Q: The target is an ADP-ribosylation factor from flowering plants (Mesangiospermae): MGLTFTKLFSRLFAKKEMRILMVGLDAAGKTTILYKLKLGEIVTTIPTIGFNVETVEYKNISFTVWDVGGQDKIRPLWRHYFQNTQGLIFVVDSNDRDRIVEARDELHRMLNEDELRDAVLLVFANKQDLPNAMNAAEITDKLGLHSLRQRHWYIQSTCATSGEGLYEGLDWLSNNIASKG

The starting design is a 64-residue minibinder: QEKEYNLGNPEDFEEYMEKFEEIRKEYKEAKKKVEEGGSEEDEERLYILWMEYITMLIRLALAQ

This is the structural model for those sequences.
Amino acid sequence: MGLTFTKLFSRLFAKKEMRILMVGLDAAGKTTILYKLKLGEIVTTIPTIGFNVETVEYKNISFTVWDVGGQDKIRPLWRHYFQNTQGLIFVVDSNDRDRIVEARDELHRMLNEDELRDAVLLVFANKQDLPNAMNAAEITDKLGLHSLRQRHWYIQSTCATSGEGLYEGLDWLSNNIASKG
Amino acid sequence: QEKEYNLGNPEDFEEYMEKFEEIRKEYKEAKKKVEEGGSEEDEERLYILWMEYITMLIRLALAQ
Repeated sequence: MGLTFTKLFSRLFAKKEMRILMVGLDAAGKTTILYKLKLGEIVTTIPTIGFNVETVEYKNISFTVWDVGGQDKIRPLWRHYFQNTQGLIFVVDSNDRDRIVEARDELHRMLNEDELRDAVLLVFANKQDLPNAMNAAEITDKLGLHSLRQRHWYIQSTCATSGEGLYEGLDWLSNNIASKG
Repeated sequence: QEKEYNLGNPEDFEEYMEKFEEIRKEYKEAKKKVEEGGSEEDEERLYILWMEYITMLIRLALAQ
């Protein structure tokens, strides 16, 4: 009996309804899985205005993944997904030095929303397997994470193709939502 | 040894996508069954599918 993903989030099931929101710049990936899901039928309640989102629910936990693009300027629709958000996962492409400042600006803009005031922040520094990728310390600096006041945050290196780092990041997120530190 | 996917490999990626769509479909069916008054066994199956769906979705998002 191993400690697997099945224990992840287990401590959150006794809590009030909550959302875990995962976002990142679309330029990091050119094409997202969300476009493929749109072709495949996720659409009955999702906004149609150039905004790709997938929400997966179990009991009191709603896990939402969406693509935040530079052209997505429809911020009132974003507030719907910020409501009841207790965990924010922000994905950055560690190898894309050209867009790290844009990623910083989008992150800080989101963190200024009142609905995200209580959310803990997990940053996935993704694509760490690439030879010229920025390391986690450099990403921390360029995203301005040390300037975040009274925000619980953590940065986790991930490898996109292998999935390395995923469990560790989600474990941190689960524990820090549960503790309400 | 159990097979581990390498999503940088096109054949692995296609196999992973096929499994992901299967899990997504099974999750939606299991969720509907629980909402219509499922047993304890139905809820356990829904949790397993939810975890599989979530972890596969996150990994795909990271692979983009």

Where do they meet?

A: Mainly along the binder's second helix, which lies across target strands bearing M22, V56, Y58 and F63, near helical L166 and L170 and the loops around F9 and T161. All structures and outcomes here come from computation, not experiment.

Q: Suppose the starting design acquires R24W+W50T+L57N. Which way does predicted binding move?

A: Downward, most likely. Originally, R24 forms a salt bridge with target E54, W50 nestles among target F9, V56, Y58 and I61, and L57 touches target E54 and V65. The variant cannot be placed reliably, and no single swap can be blamed.

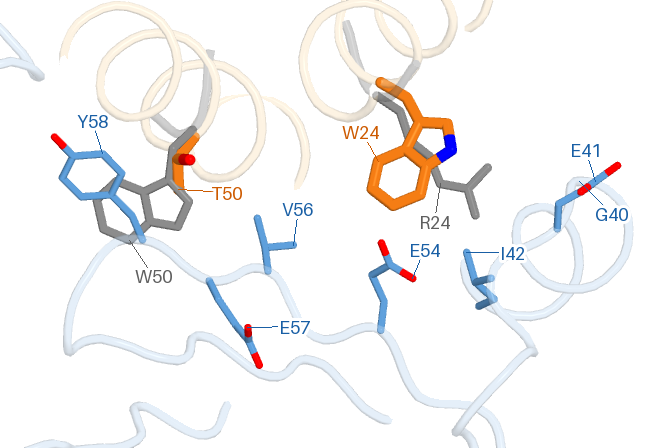
R24W and W50T overlaid on the earlier pose near target E54, V56 and Y58, with old side chains gray, new ones orange and target residues blue. Each close-up shows one of several predicted models, with close polar atoms joined by dashes; only those that persist from model to model count as bonds in the text.

Q: Could L57R alone give a tighter hold?

A: No, the predicted hold is looser. Leucine rests against target E54 and V65, while the arginine design has no dependable modelled position. A long, charged side chain may fit poorly there.

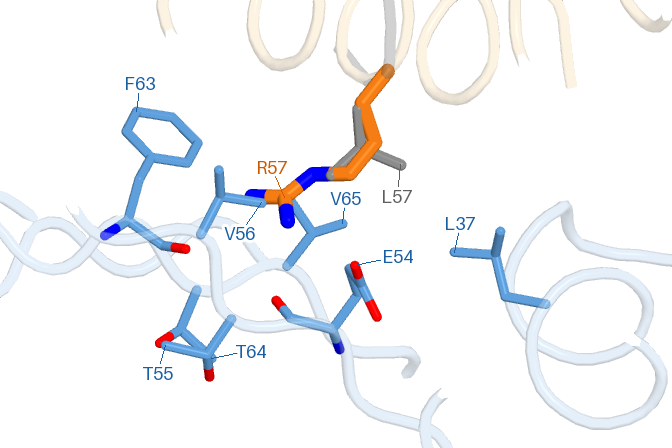
L57R overlaid on the earlier pose near target E54, F63 and V65.

Q: True or false: Y47L binds less tightly than the best design so far.

A: False; predicted binding is roughly equal. Leucine loses tyrosine's hydrogen bond to the target's T6 backbone but still meets target F13 and Y58, suggesting that bond is dispensable. Ties are not carried forward, so Y47 stays.

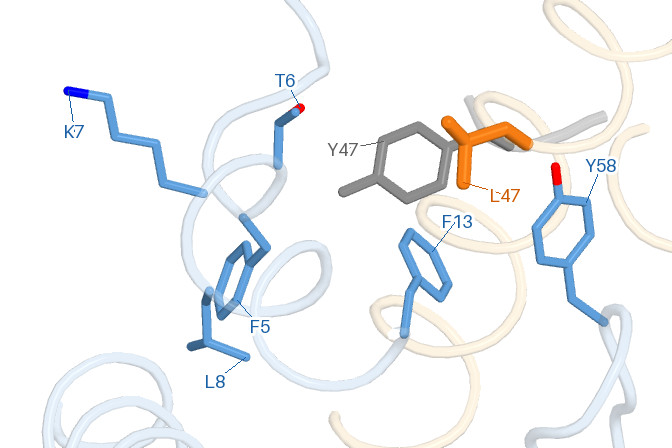
Y47L beside target T6, F13 and Y58.

Q: Rank L60F against the best design so far: which binds more strongly?

A: Neither; they look equivalent in the predictions. Phenylalanine keeps leucine's contact with target I33 and adds K36, while binder R24 loses touch with target L37.

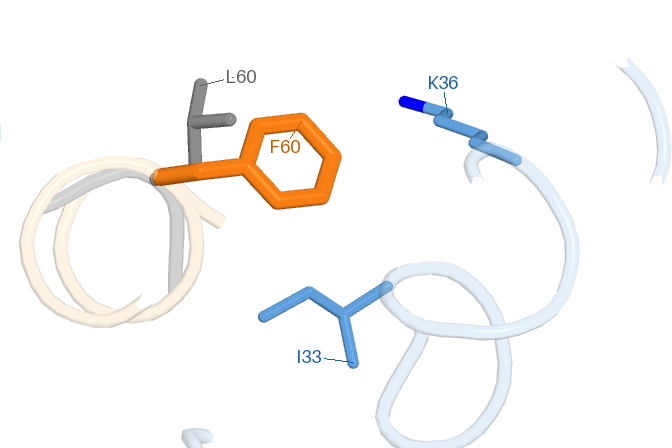
L60F beside target I33 and K36.

Q: Does T55F leave binding intact?

A: Yes, and predicted binding improves greatly, making this the best design so far. Threonine, on the second helix, reaches only target F5. Phenylalanine also reaches target L8, L166, Y167 and L170, probably covering a hydrophobic patch too broad for a small polar residue. Binder Y47 also gains a hydrogen bond to the target's L8 backbone.

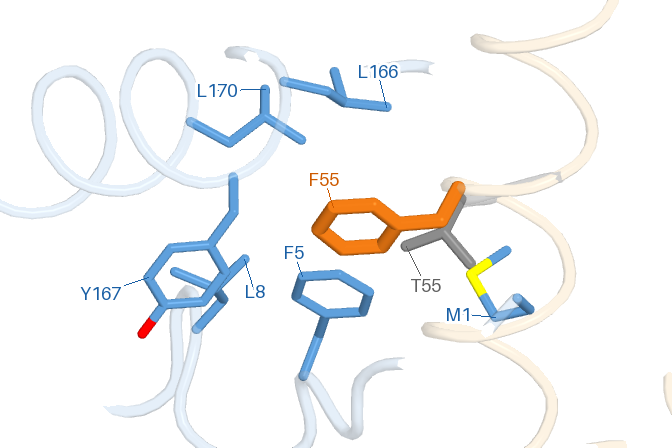
T55F among target F5, L8, L166, Y167 and L170.

Q: If that design acquires M51I, where does binding go?

A: Upward, by prediction, so the swap is kept. One helical turn from binder F55, methionine touches target F5 and L8. Isoleucine adds target F9, perhaps because its compact, branched shape suits this nonpolar stretch.

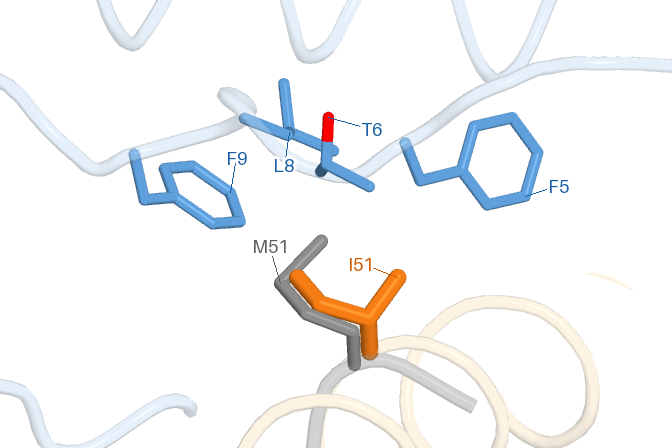
M51I beside target F5, L8 and F9.

Q: Could Q64L tighten the grip?

A: No, the modelled grip is much looser. The binder's terminal glutamine makes a backbone hydrogen bond with target K127. Leucine instead leans on target I33, which loses contact with binder M17. Losing a polar anchor for the tail may explain the drop.

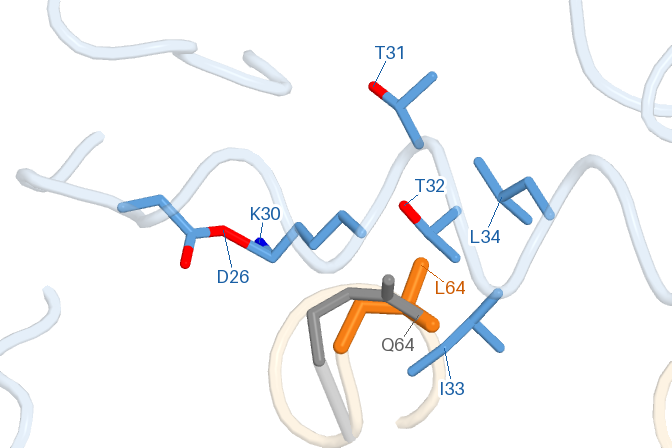
Q64L near target D26, T31 and I33.

Q: True or false: K31R+E43D+L62M weakens binding.

A: False; it is predicted to bind more tightly, and all three swaps carry forward. On the first helix, R31 keeps lysine's salt bridge to target E57 and adds packing there. On the second, E43 only grazes the target, whereas D43 hydrogen-bonds to its Y58 and pairs with its K59. M62 retains leucine's contacts with target M22, V91 and N126 and extends to F124 and L166. This design alone cannot apportion the credit.

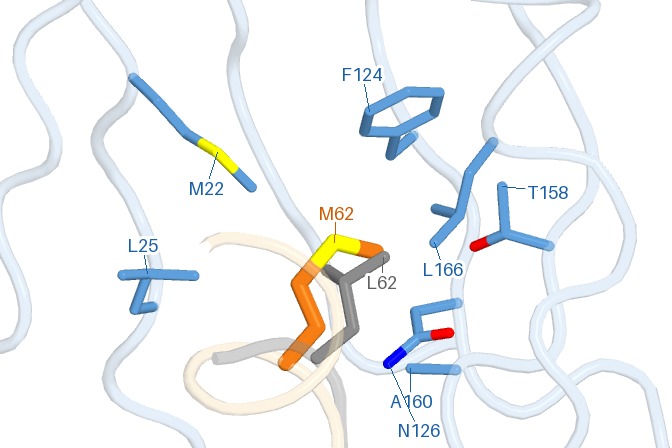
L62M among target M22, F124, N126 and L166.

Q: Which binds more strongly, E21K+Y47F+A61I or the best design so far?

A: Neither, as computed. K21 reaches target L37, where glutamate had no steady partner. F47 keeps target F13 and Y58 but loses the hydrogen bond to L8. Binder I61 trades alanine's contact with target L25 for I33, V65 and D67. Gains and losses may cancel.

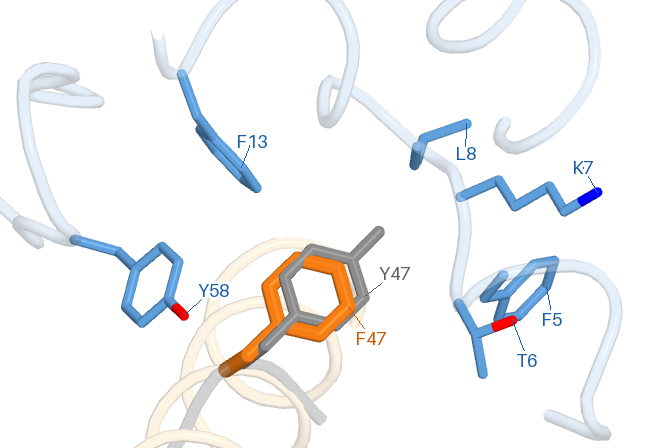
Y47F beside target T6, L8, F13 and Y58.

Q: Does binding survive I54K unharmed?

A: No, predicted binding suffers badly. Isoleucine, midway along the second helix, sits against target F63. The lysine design yields no trustworthy arrangement, but burying a charge against a nonpolar ring is a plausible cost.

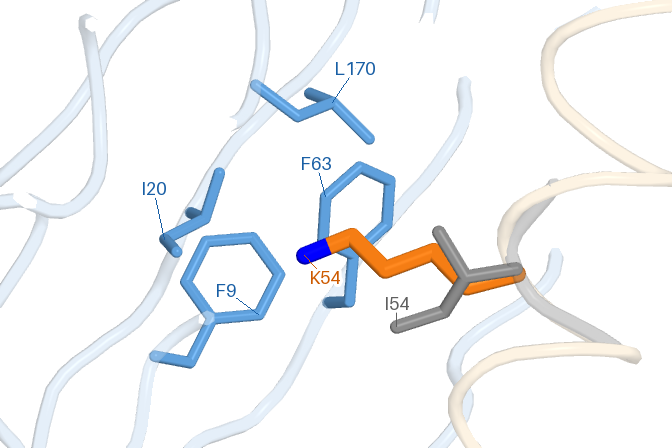
I54K overlaid on the earlier pose near target F9, F63 and L170.

Q: With A61V, which way would binding move?

A: Probably nowhere; the prediction stays flat. Near the second helix's end, valine keeps alanine's contact with target L25 and adds I33, L34 and V65. The contacts do not explain why this brings no benefit.

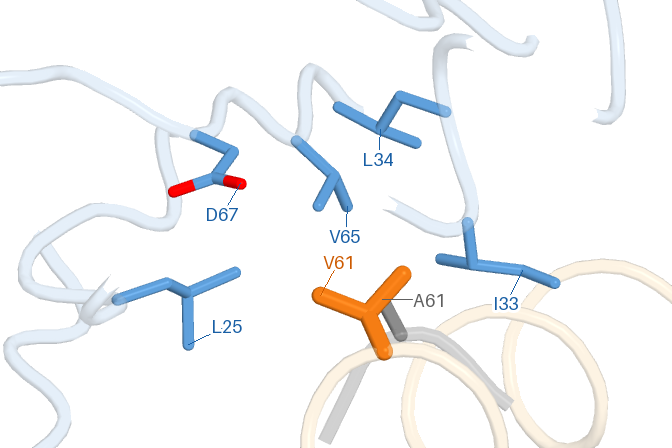
A61V among target L25, I33, L34 and V65.

Q: Could reverting with R31K strengthen the hold?

A: No, the expected hold stays similar, and R31 remains. Either positive side chain forms the salt bridge with target E57. This suggests the earlier combined gain comes mainly from E43D, L62M or both.

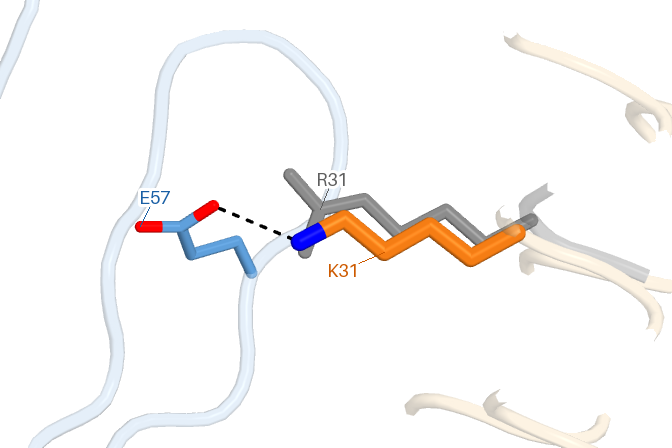
R31K beside target E57.

Q: True or false: W50F+I54V+I58M binds less tightly than the best design so far.

A: True, according to the prediction. F50 lacks tryptophan's ring NH, and loses both the hydrogen bond to the target's V56 backbone and contact with target F13. V54 keeps target F63 and adds V56, while M58 meets the same partners as isoleucine. The whole binder also shifts, so the cause cannot be pinned on one swap.

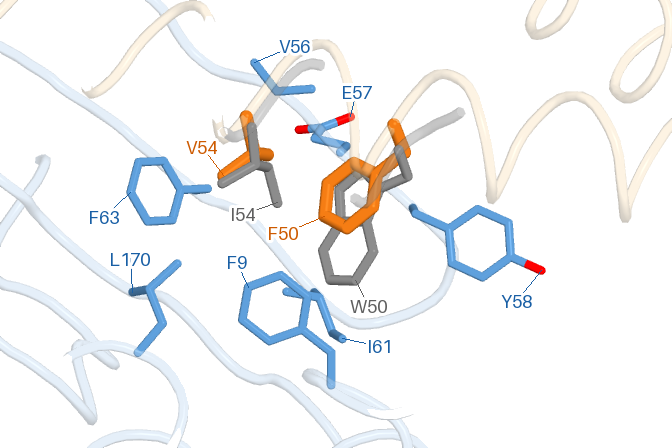
W50F and I54V near target F9, V56, Y58 and F63.

Q: How does R59I rank against the best design so far?

A: The best design so far is predicted to bind far more strongly. Arginine hydrogen-bonds to the backbone of target A160, T161 and S162. Isoleucine's side chain cannot, and retains only packing against target G163 and L166. Binder L7 also loses its backbone bond to target T161, so arginine probably helps secure this whole corner.

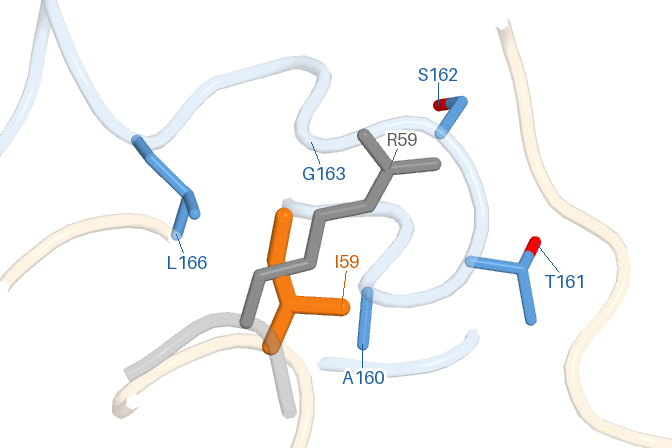
R59I beside target A160, T161, S162, G163 and L166.

Q: Does L7I+L46S+W50Y preserve binding?

A: No, it sharply impairs modelled binding. I7, in a loop, keeps the backbone bond to target T161, but S46 only brushes target Y58, where leucine rested. Y50 loses target F9, F13 and I61, plus the hydrogen bond to V56. Reduced hydrophobic coverage is a likely cause, though no swap is isolated.

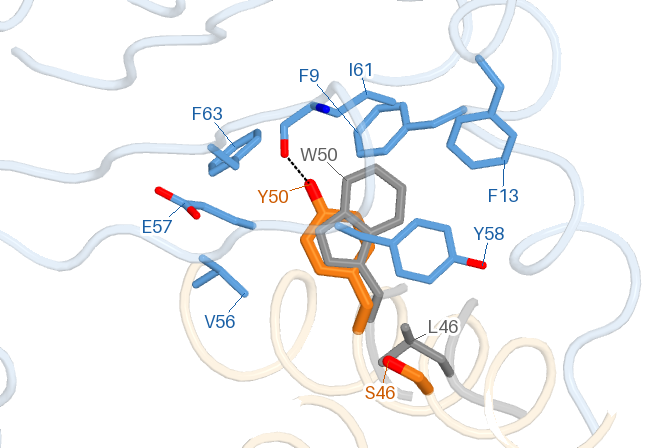
W50Y and L46S near target F9, F13, V56 and Y58.

Q: Suppose E21L is added. Where does binding head?

A: It is expected to stay level. Glutamate on the first helix has no lasting target contact, and leucine merely skims target L37, so this position seems peripheral.

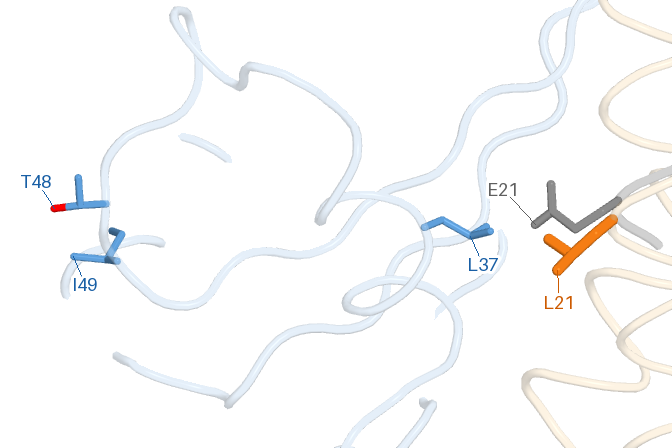
E21L near target L37, T48 and I49.

Q: Could A63Y give a firmer hold?

A: No, the computed hold is similar. In the binder's tail, tyrosine exchanges alanine's contact with target A160 for T161, and binder Q64 gains a hydrogen bond to the target's I33 backbone. The extra bulk appears simply tolerated.

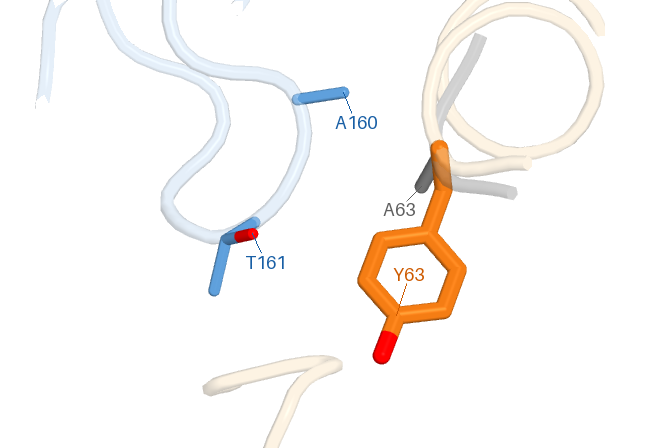
A63Y beside target A160 and T161.

Q: True or false: F13W+F20W+I51T loosens binding.

A: True, predicted binding is weaker. Binder position 13 makes no steady contact either way, while W20 newly reaches target I33 and L37. T51 trades target L8 and F9 for F5 and T6, and binder Y47 and F55 also lose target L8. Polar threonine may unsettle this nonpolar cluster, but the tryptophans could contribute too.

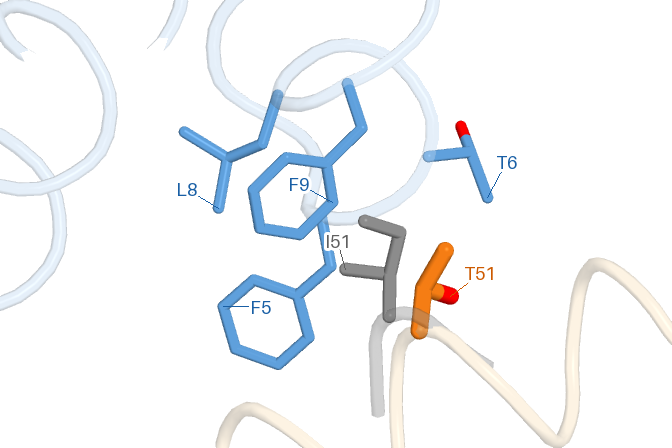
I51T beside target F5, T6, L8 and F9.

Q: Which design is best overall?

A: The one carrying K31R+E43D+M51I+T55F+L62M, with a confidently modelled interface and far better predicted binding than the start: QEKEYNLGNPEDFEEYMEKFEEIRKEYKEARKKVEEGGSEEDDERLYILWIEYIFMLIRLAMAQ

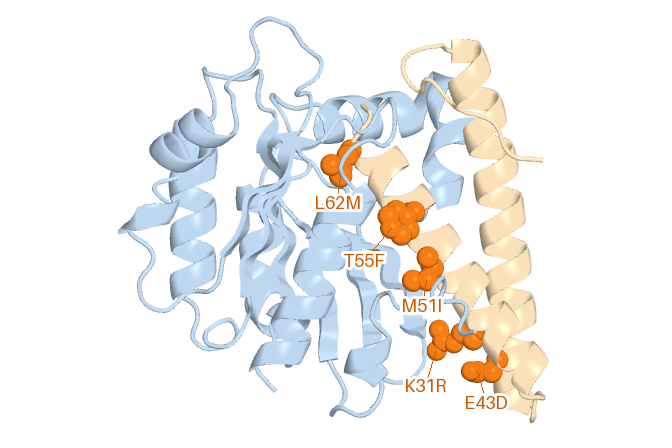
The final complex, with the target pale blue, the binder pale orange and side chains that differ from the start as orange spheres.

Q: What does this target want from a binder?

A: The predictions favor a hydrophobic face on the second helix. The clearest cases are aromatic F55 spanning target L8, L166, Y167 and L170, branched I51 against target L8 and F9, and nonpolar I54 and L57 over target F63 and V65. Large W50, flexible M62 and acidic D43 also appear favored, though only on evidence from combined swaps.

Around that face, they favor polar anchors: R59 bonding to the target's A160–S162 backbone, and glutamine over leucine at binder position 64. Lysine or arginine serves at binder position 31. They disfavor positive charge at binder positions 54 and 57, and every tested combination replacing W50, while extra bulk at 60, 61 or 63 brings no predicted gain.